Side-chain swaps in a minibinder for 2'-5' RNA ligase

The target is a 2'-5' RNA ligase from Eubacteriales.

Target sequence: MEQLYLVAVPKTSLIDLAQRLRNQINEAFQIYGDFQPAFHVTVEVVKIQDNIDLDKAKEIIRRISKQFSPFSLEVTGFVFFPPPYKAITLAINKNNEIEILSGLIYEALREQGMIGREDFHSWKFHITVASPFGAKREWSAEEFNAAYMLVKDAKISGQCIIDTLELWRPIVTPTEMIADIFSLKG

Starting minibinder sequence: MDYSYEELSELMEAAYEFLVEKKGEEAVKKNLRINAPDFDVALDGLISDLMDEEDKEEFFEQFDNR

The two are predicted to dock like this:
């Protein structure tokens, strides 16, 4: 059983600002090493047993992705998730396109037995700036609070464009992470 | 359910504490690192990967009655 992450890839000058904020945090606390996760919006978690399942998942995601034109998401500022998760993230305003896209993919994969999660809450889409994910160490609550204070007054809001989904393996190396890429279509 | 971000943070904290008691902190932290590309994945990972059906019933009953 392998777990992969389907992500939307945001494109906008806001990602440059997000990168500067992450660089500022990392200069202070050195939580990232040789690799940092690319900025992304997680859309779904895919569970597969073998390469046949992987090929089926790719085909499903590709078929559904072709039904959507590129669309915009609105970043509305920060959301800070406290311990135990300890993440600094960018909130995304409610958006029908990503909800419908995610829902169609969820249902199609669930019908194939490739979804392990229960649908107990509405998915809150966001873009992680800094968190323990992909970090070389787990930062302390004190470090998280200091990082929060470092960035909380930055003005980060605006539109980003989604035109691409990617299917990611758990982070191992940049060249092995991406299992497939799916362009949205008009 | 349409939880607020604050309610989801409370759910994560409760799930973490429940599982630390049942599985030990090391196992919970390992799962959290594996499933943490964002918050929702991390939360689902705690519940879906580390809780069996009896655990889920017990956990949600406790959480709903808090």

All structures here are computed, so every effect on binding is a prediction rather than a measurement.

Round 1 tests S48G, which is predicted to help binding. Ser48, in the binder's third helix, only grazes the target's Gly116, Arg117 and Glu118, and glycine keeps just a faint contact with Glu118. Nearby, binder Asp44 moves from target Phe120 to Glu118, and binder Glu53 no longer sits close to the like charge of Glu118. Removing the side chain may let the helix settle more comfortably against this loop. The swap is kept in the parent sequence, the best design so far, on which each new round builds.

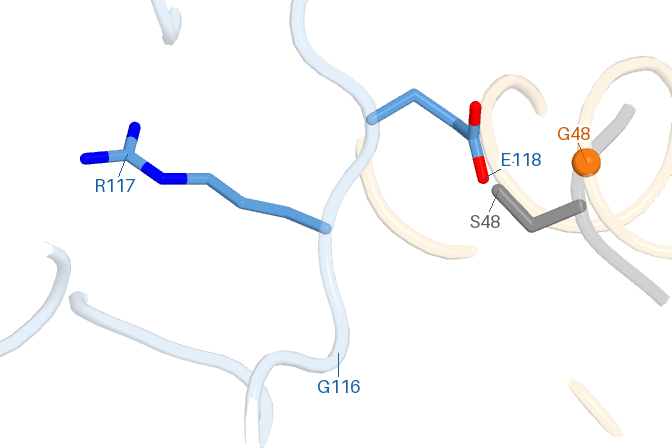
S48G beside target Gly116, Arg117 and Glu118, with the old side chain in gray, the new in orange and target residues in blue. In every panel, a dashed line is a polar contact in that particular model; only those that persist from model to model count as bonds in the text.

The round 2 mutant, A36L, is classed by the prediction as strongly affinity-reducing. Ala36 lies in the binder loop before helix 3, where its backbone hydrogen-bonds to target Tyr85. Leucine reaches target Pro132 but gives up that bond, suggesting that a bulky side chain displaces the loop. The parent sequence stands.

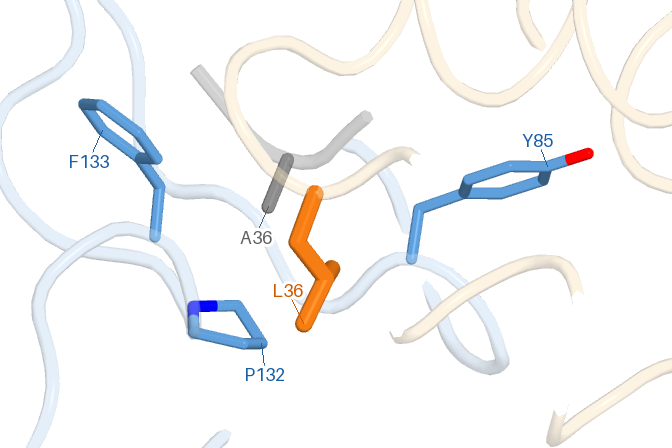
A36L with target Tyr85, Pro132 and Phe133.

According to the prediction for round 3, F39L/K56R makes the binder much worse at holding the target. Binder Phe39, at the start of helix 3, rests against target Phe81 and Tyr85 and bonds to Tyr85 through its backbone. Leucine touches both rings, plus target Ala87 and Phe133, but loses the bond. In helix 4, arginine fails to keep the salt bridge from binder Lys56 to target Glu118. Either loss could matter, and both swaps are dropped.

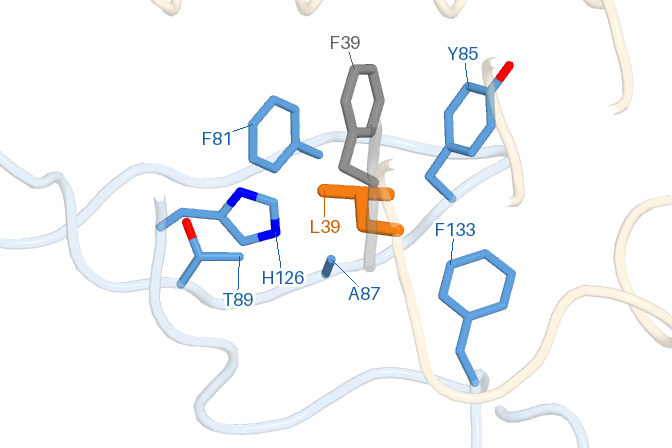
F39L among target Phe81, Tyr85, Ala87 and Phe133.

Of the parent sequence and the F39Y variant in round 4, the better predicted binder is the parent. Tyrosine stays on target Phe81 and meets His126, but loses both the packing and the backbone bond to Tyr85. The added hydroxyl seems to reposition a ring that suits this aromatic patch better without it.

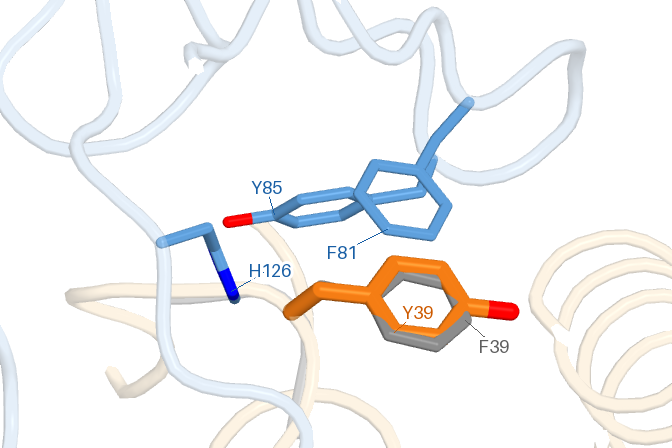
F39Y with target Phe81, Tyr85 and His126.

For this binder, the round 5 swap D38H is expected to hinder binding. Asp38, in the binder loop, hydrogen-bonds to target Thr42. Histidine trades that bond for one to the backbone of target Lys124 and lies against Thr42, Trp123 and His126. The wider contact apparently does not replace what the small carboxylate provides, and aspartate stays.

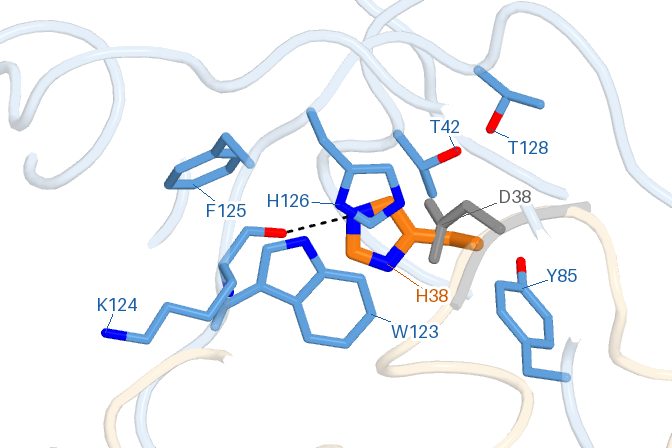
D38H near target Thr42, Trp123, Lys124 and His126.

In round 6 the mutant is S9I/P37S, and its computed classification is strongly affinity-reducing. In the parent sequence, Ser9 of helix 1 touches target Pro82, while the loop residue Pro37 sits against target Tyr5 and Phe133. The variant cannot be placed reliably on the target, so there are no new contacts to interpret. Losing proline's rigid, nonpolar ring is a plausible cause, but its effect cannot be separated from that of S9I.

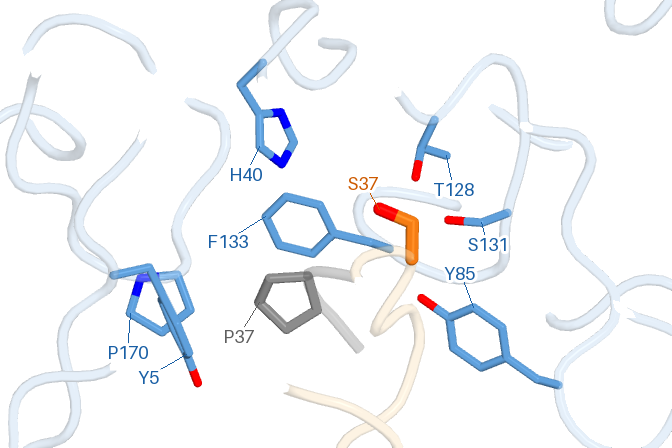
P37S laid onto the parent's pose, near target Tyr5, His40 and Phe133.

The prediction for round 7 is that L32V leaves the binder worse at holding the target. Leu32, in binder helix 2, leans on target Pro84, whereas valine makes no lasting contact. Backbone bonds from binder Met1 to target Phe120 and from binder Tyr3 to target Lys124 also disappear. Valine is nonpolar too, but probably too short to reach the proline.

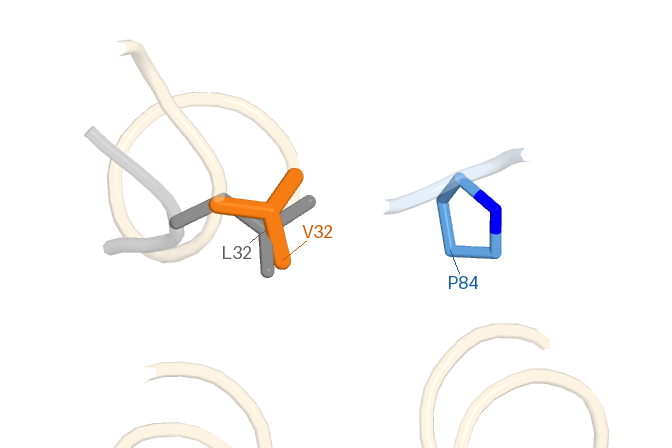
L32V beside target Pro84.

Round 8 compares the parent sequence with S4W/G48H, and the parent is by far the better binder in the prediction. Binder Ser4, in the N-terminal loop, only brushes target Lys124, as binder Gly48 does Glu118. With large rings at both sites, no dependable binding arrangement emerges. Crowding is possible, but no contacts are available to show which swap is responsible.

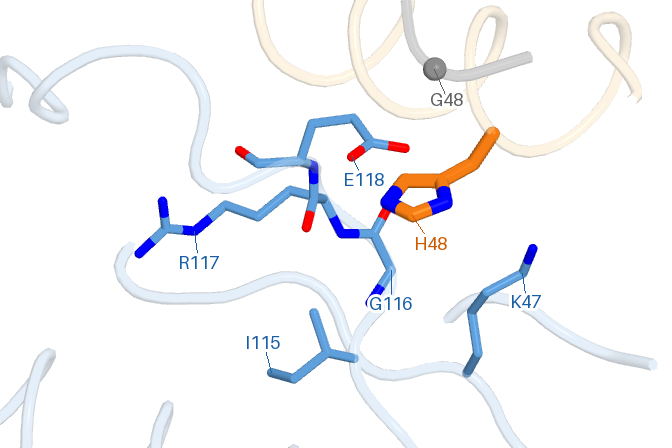
G48H with target Lys47, Gly116, Arg117 and Glu118.

In round 9, E13D/F39H is predicted to hinder binding severely. Shortening Glu13 in binder helix 1 removes a marginal contact with target Pro84. Binder His39 remains against target Phe81 and Tyr85, adds Ala87 and Thr89, and hydrogen-bonds to His126. However, the backbones of binder residues 36 and 39 both lose their bonds to Tyr85. A polar ring may seat the loop poorly, although E13D could share the blame.

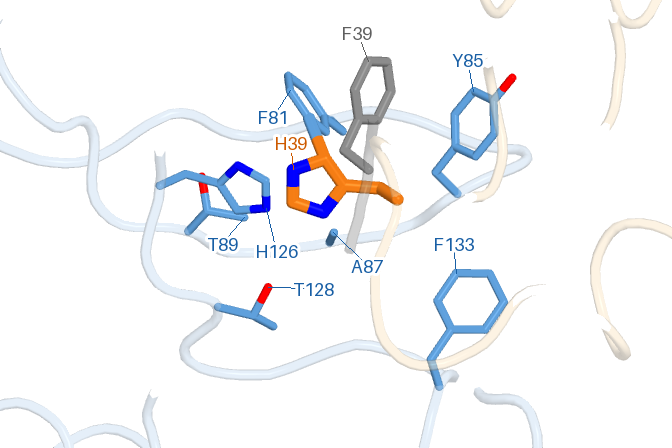
F39H among target Phe81, Tyr85, Ala87, Thr89 and His126.

The mutant of round 10, M1L, has a predicted classification of affinity-reducing. Binder Met1 pairs its backbone with those of target Phe120 and Ser122, and leucine bonds only to Ser122. Farther away, binder Ser9 shifts from target Pro82 to Phe81, binder Met12 leaves Pro84, and binder Ala36 loses its bond to Tyr85. The cost may lie in these scattered changes more than at the terminus itself.

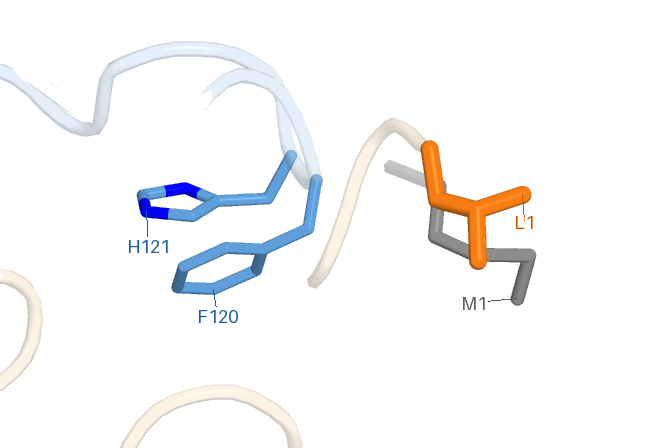
M1L beside target Phe120 and His121.

According to the prediction for round 11, Y5D/P37F makes the binder much better at holding the target. Binder Phe37 keeps proline's contacts with target Tyr5 and Phe133 and extends to Val7, His40, Thr42, Trp168 and Pro170, apparently filling a ring-lined pocket that proline only borders.

In helix 1, the binder's own Tyr5 lies against target Val79, Phe81, Ala91 and Lys124 and bonds to the backbones of Ile92 and Phe125. Aspartate gives up much of this but stays on Val79, forms a salt bridge with Lys124 and hydrogen-bonds to His126. Both swaps make chemical sense, and this round cannot divide the credit. Both enter the parent sequence.

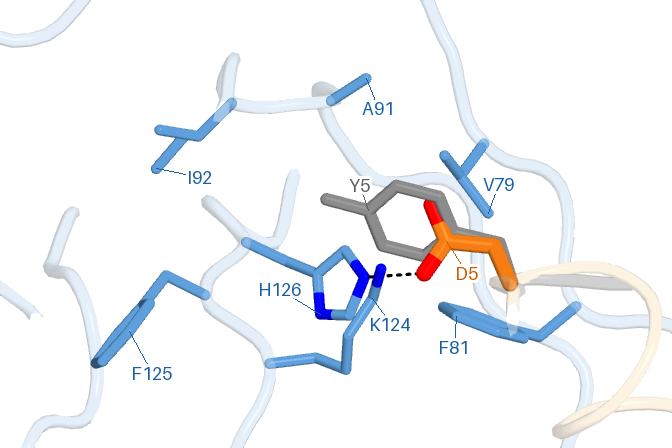
Y5D with target Val79, Phe81, Lys124 and His126.

Between the new parent sequence and the Y16P/G48H variant of round 12, the prediction heavily favors the parent. Binder Pro16 keeps tyrosine's contact with target Pro84 and adds Tyr85, while binder His48 hydrogen-bonds to target Asp119. Yet the whole binder shifts, and its N-terminus loses contacts along target Phe120, His121 and Ser122. Proline may distort helix 1, histidine may push helix 3 aside, or both may happen.

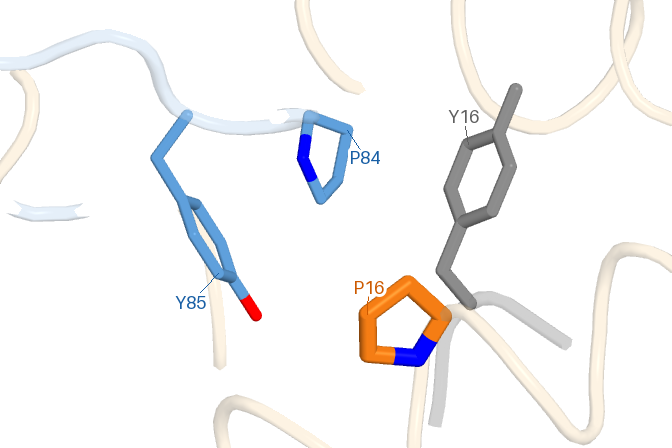
Y16P beside target Pro84 and Tyr85.

For this binder, D2E in round 13 is modelled as about binding-neutral. Asp2, in the N-terminal loop, just skims target Ser122, and glutamate skims Ser122 and Lys94 with the same charge. The backbone bond from binder Met1 to target Phe120 is lost at little apparent cost, so its loss alone is unlikely to explain earlier setbacks. The parent sequence keeps Asp2.

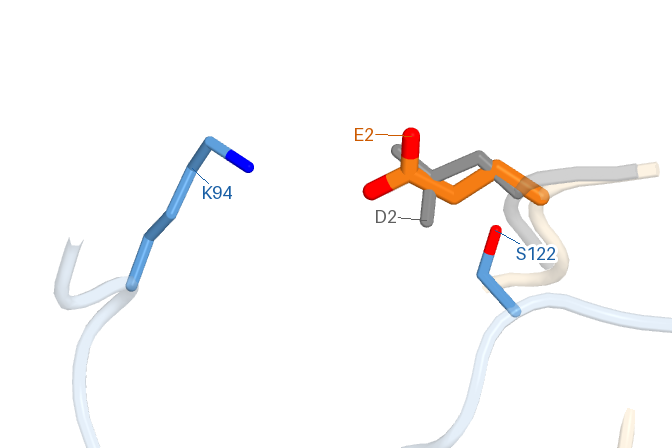
D2E near target Lys94 and Ser122.

Round 14 gives the mutant A36S, computed to be roughly affinity-neutral. Like alanine, serine bonds through its backbone to target Tyr85 and rests on Phe133. Set beside the leucine result, this suggests that small size matters more here than polarity. The swap is not carried forward.

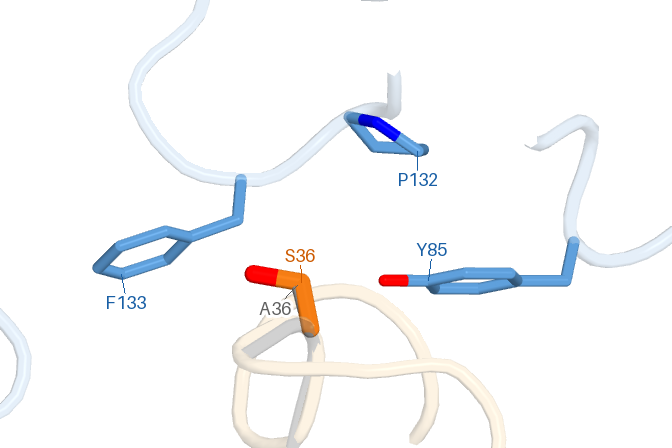
A36S with target Tyr85, Pro132 and Phe133.

In round 15, A36S/F37D is predicted to make the binder worse at holding the target. Binder Ser36 again preserves alanine's contacts, now also touching target Pro132. Binder Asp37 stays against target Tyr5 and Phe133 and hydrogen-bonds to His40 and Thr42, but no longer reaches Val7, Trp168 or Pro170. Since A36S alone is about neutral, F37D is the likely cause. New hydrogen bonds seem a poor exchange for a ring that fills this largely nonpolar pocket.

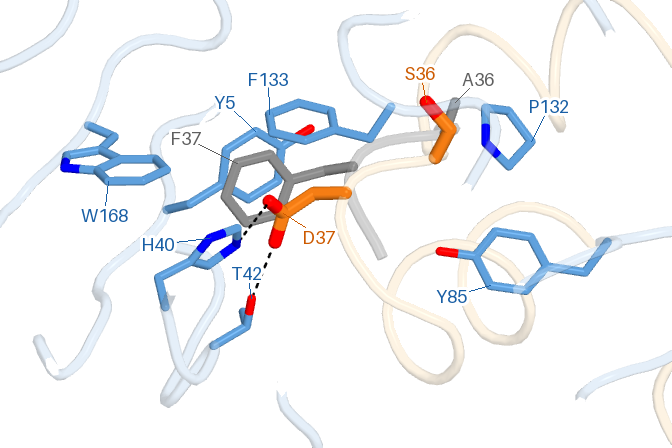
F37D and A36S among target Tyr5, His40, Thr42, Tyr85 and Phe133.

Of the two designs in round 16, the parent sequence and F39A/G48Y, the parent is expected to bind better. Binder Ala39 still touches target Phe81 and Tyr85, though a methyl group offers much less surface than a ring. Binder Tyr48 gains packing against target Glu118 and Phe120, while binder Leu11 and Met12 lose Phe120 and Pro84, respectively. A weaker fit at position 39 would agree with earlier rounds, but neither swap is isolated.

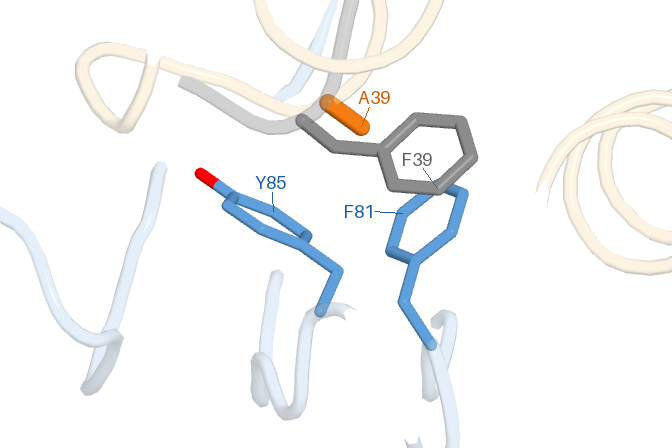
F39A beside target Phe81 and Tyr85.

The round 17 swap, L32K, is computed to hinder binding. Like valine before it, lysine loses the contact that binder Leu32 makes with target Pro84 and finds no steady partner. Binder Ala36 also comes away from target Phe133. Lysine has ample length, so the position seems to need nonpolar character as well as reach.

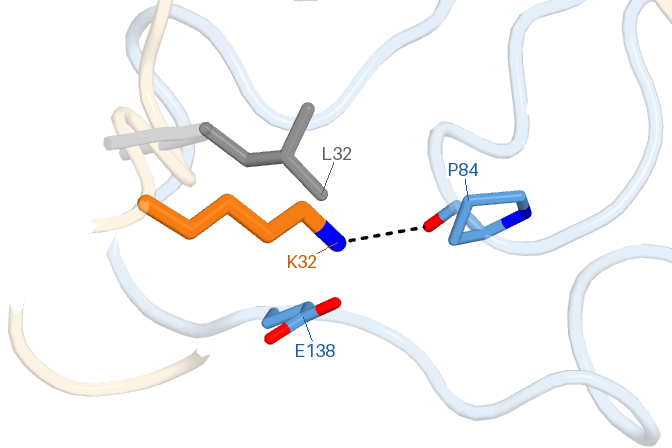
L32K with target Pro84 and Glu138.

In round 18 the mutant is D40Q, and its predicted classification is affinity-enhancing. Asp40, in binder helix 3, touches target Trp123 and hydrogen-bonds to His126. Glutamine instead lies along target His121, Trp123 and Lys124 and bonds to the Lys124 backbone. Binder Asp44 gains a bond to target His121, and binder Ser9 and Ala36 pick up target Pro82 and Pro132, respectively. The longer, neutral side chain can donate a hydrogen bond, which may suit this stretch of target loop. The swap is kept.

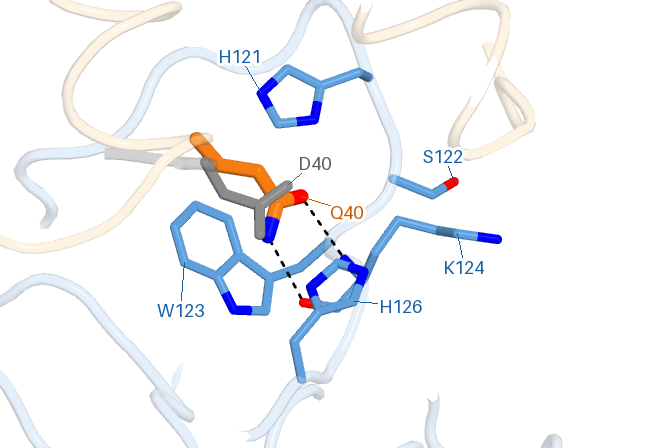
D40Q among target His121, Trp123, Lys124 and His126.

The best design overall carries Y5D/P37F/D40Q/S48G and is predicted to bind far better than the starting minibinder, with a confidently modelled interface.

Final sequence: MDYSDEELSELMEAAYEFLVEKKGEEAVKKNLRINAFDFQVALDGLIGDLMDEEDKEEFFEQFDNR

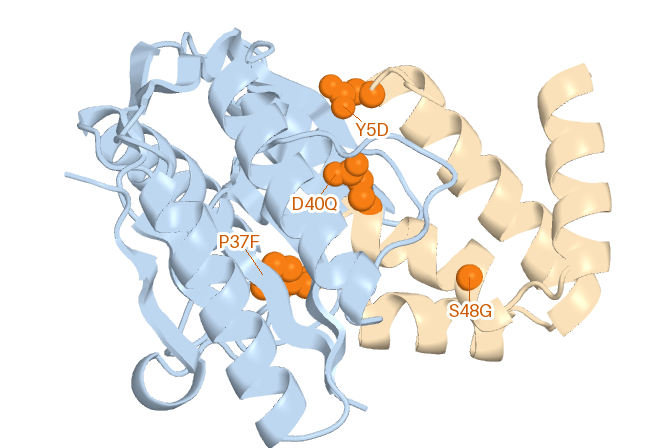
The whole final complex, with the target in pale blue, the binder in pale orange and the side chains that differ from the start as orange spheres.

The predictions favor an interface centered on binder positions 36 to 40. They call for a small residue at 36, alanine or serine, with its backbone bonded to target Tyr85, and for phenylalanine at 37 in the pocket formed by target Tyr5, Val7, Phe133, Trp168 and Pro170. Aspartate is preferred at 38 for its bond to target Thr42, phenylalanine at 39 against target Phe81 and Tyr85, and glutamine at 40 along the target loop from His121 to Lys124. Around this core they favor leucine at 32 on target Pro84 and glycine at 48 near target Glu118. Aspartate at 5, bonded to target His126, belongs to the best design, though its separate contribution is unknown.

The predictions argue against bulk at 36, a small charged residue at 37, histidine at 38, a ring hydroxyl at 39, a shorter or charged side chain at 32, and leucine at 1. Other replacements of Phe39, rings at 48 and proline at 16 also fare poorly, but only paired swaps test them. Extra contacts alone are an unreliable guide on this target, since several variants touch more of it and are still predicted to bind less well.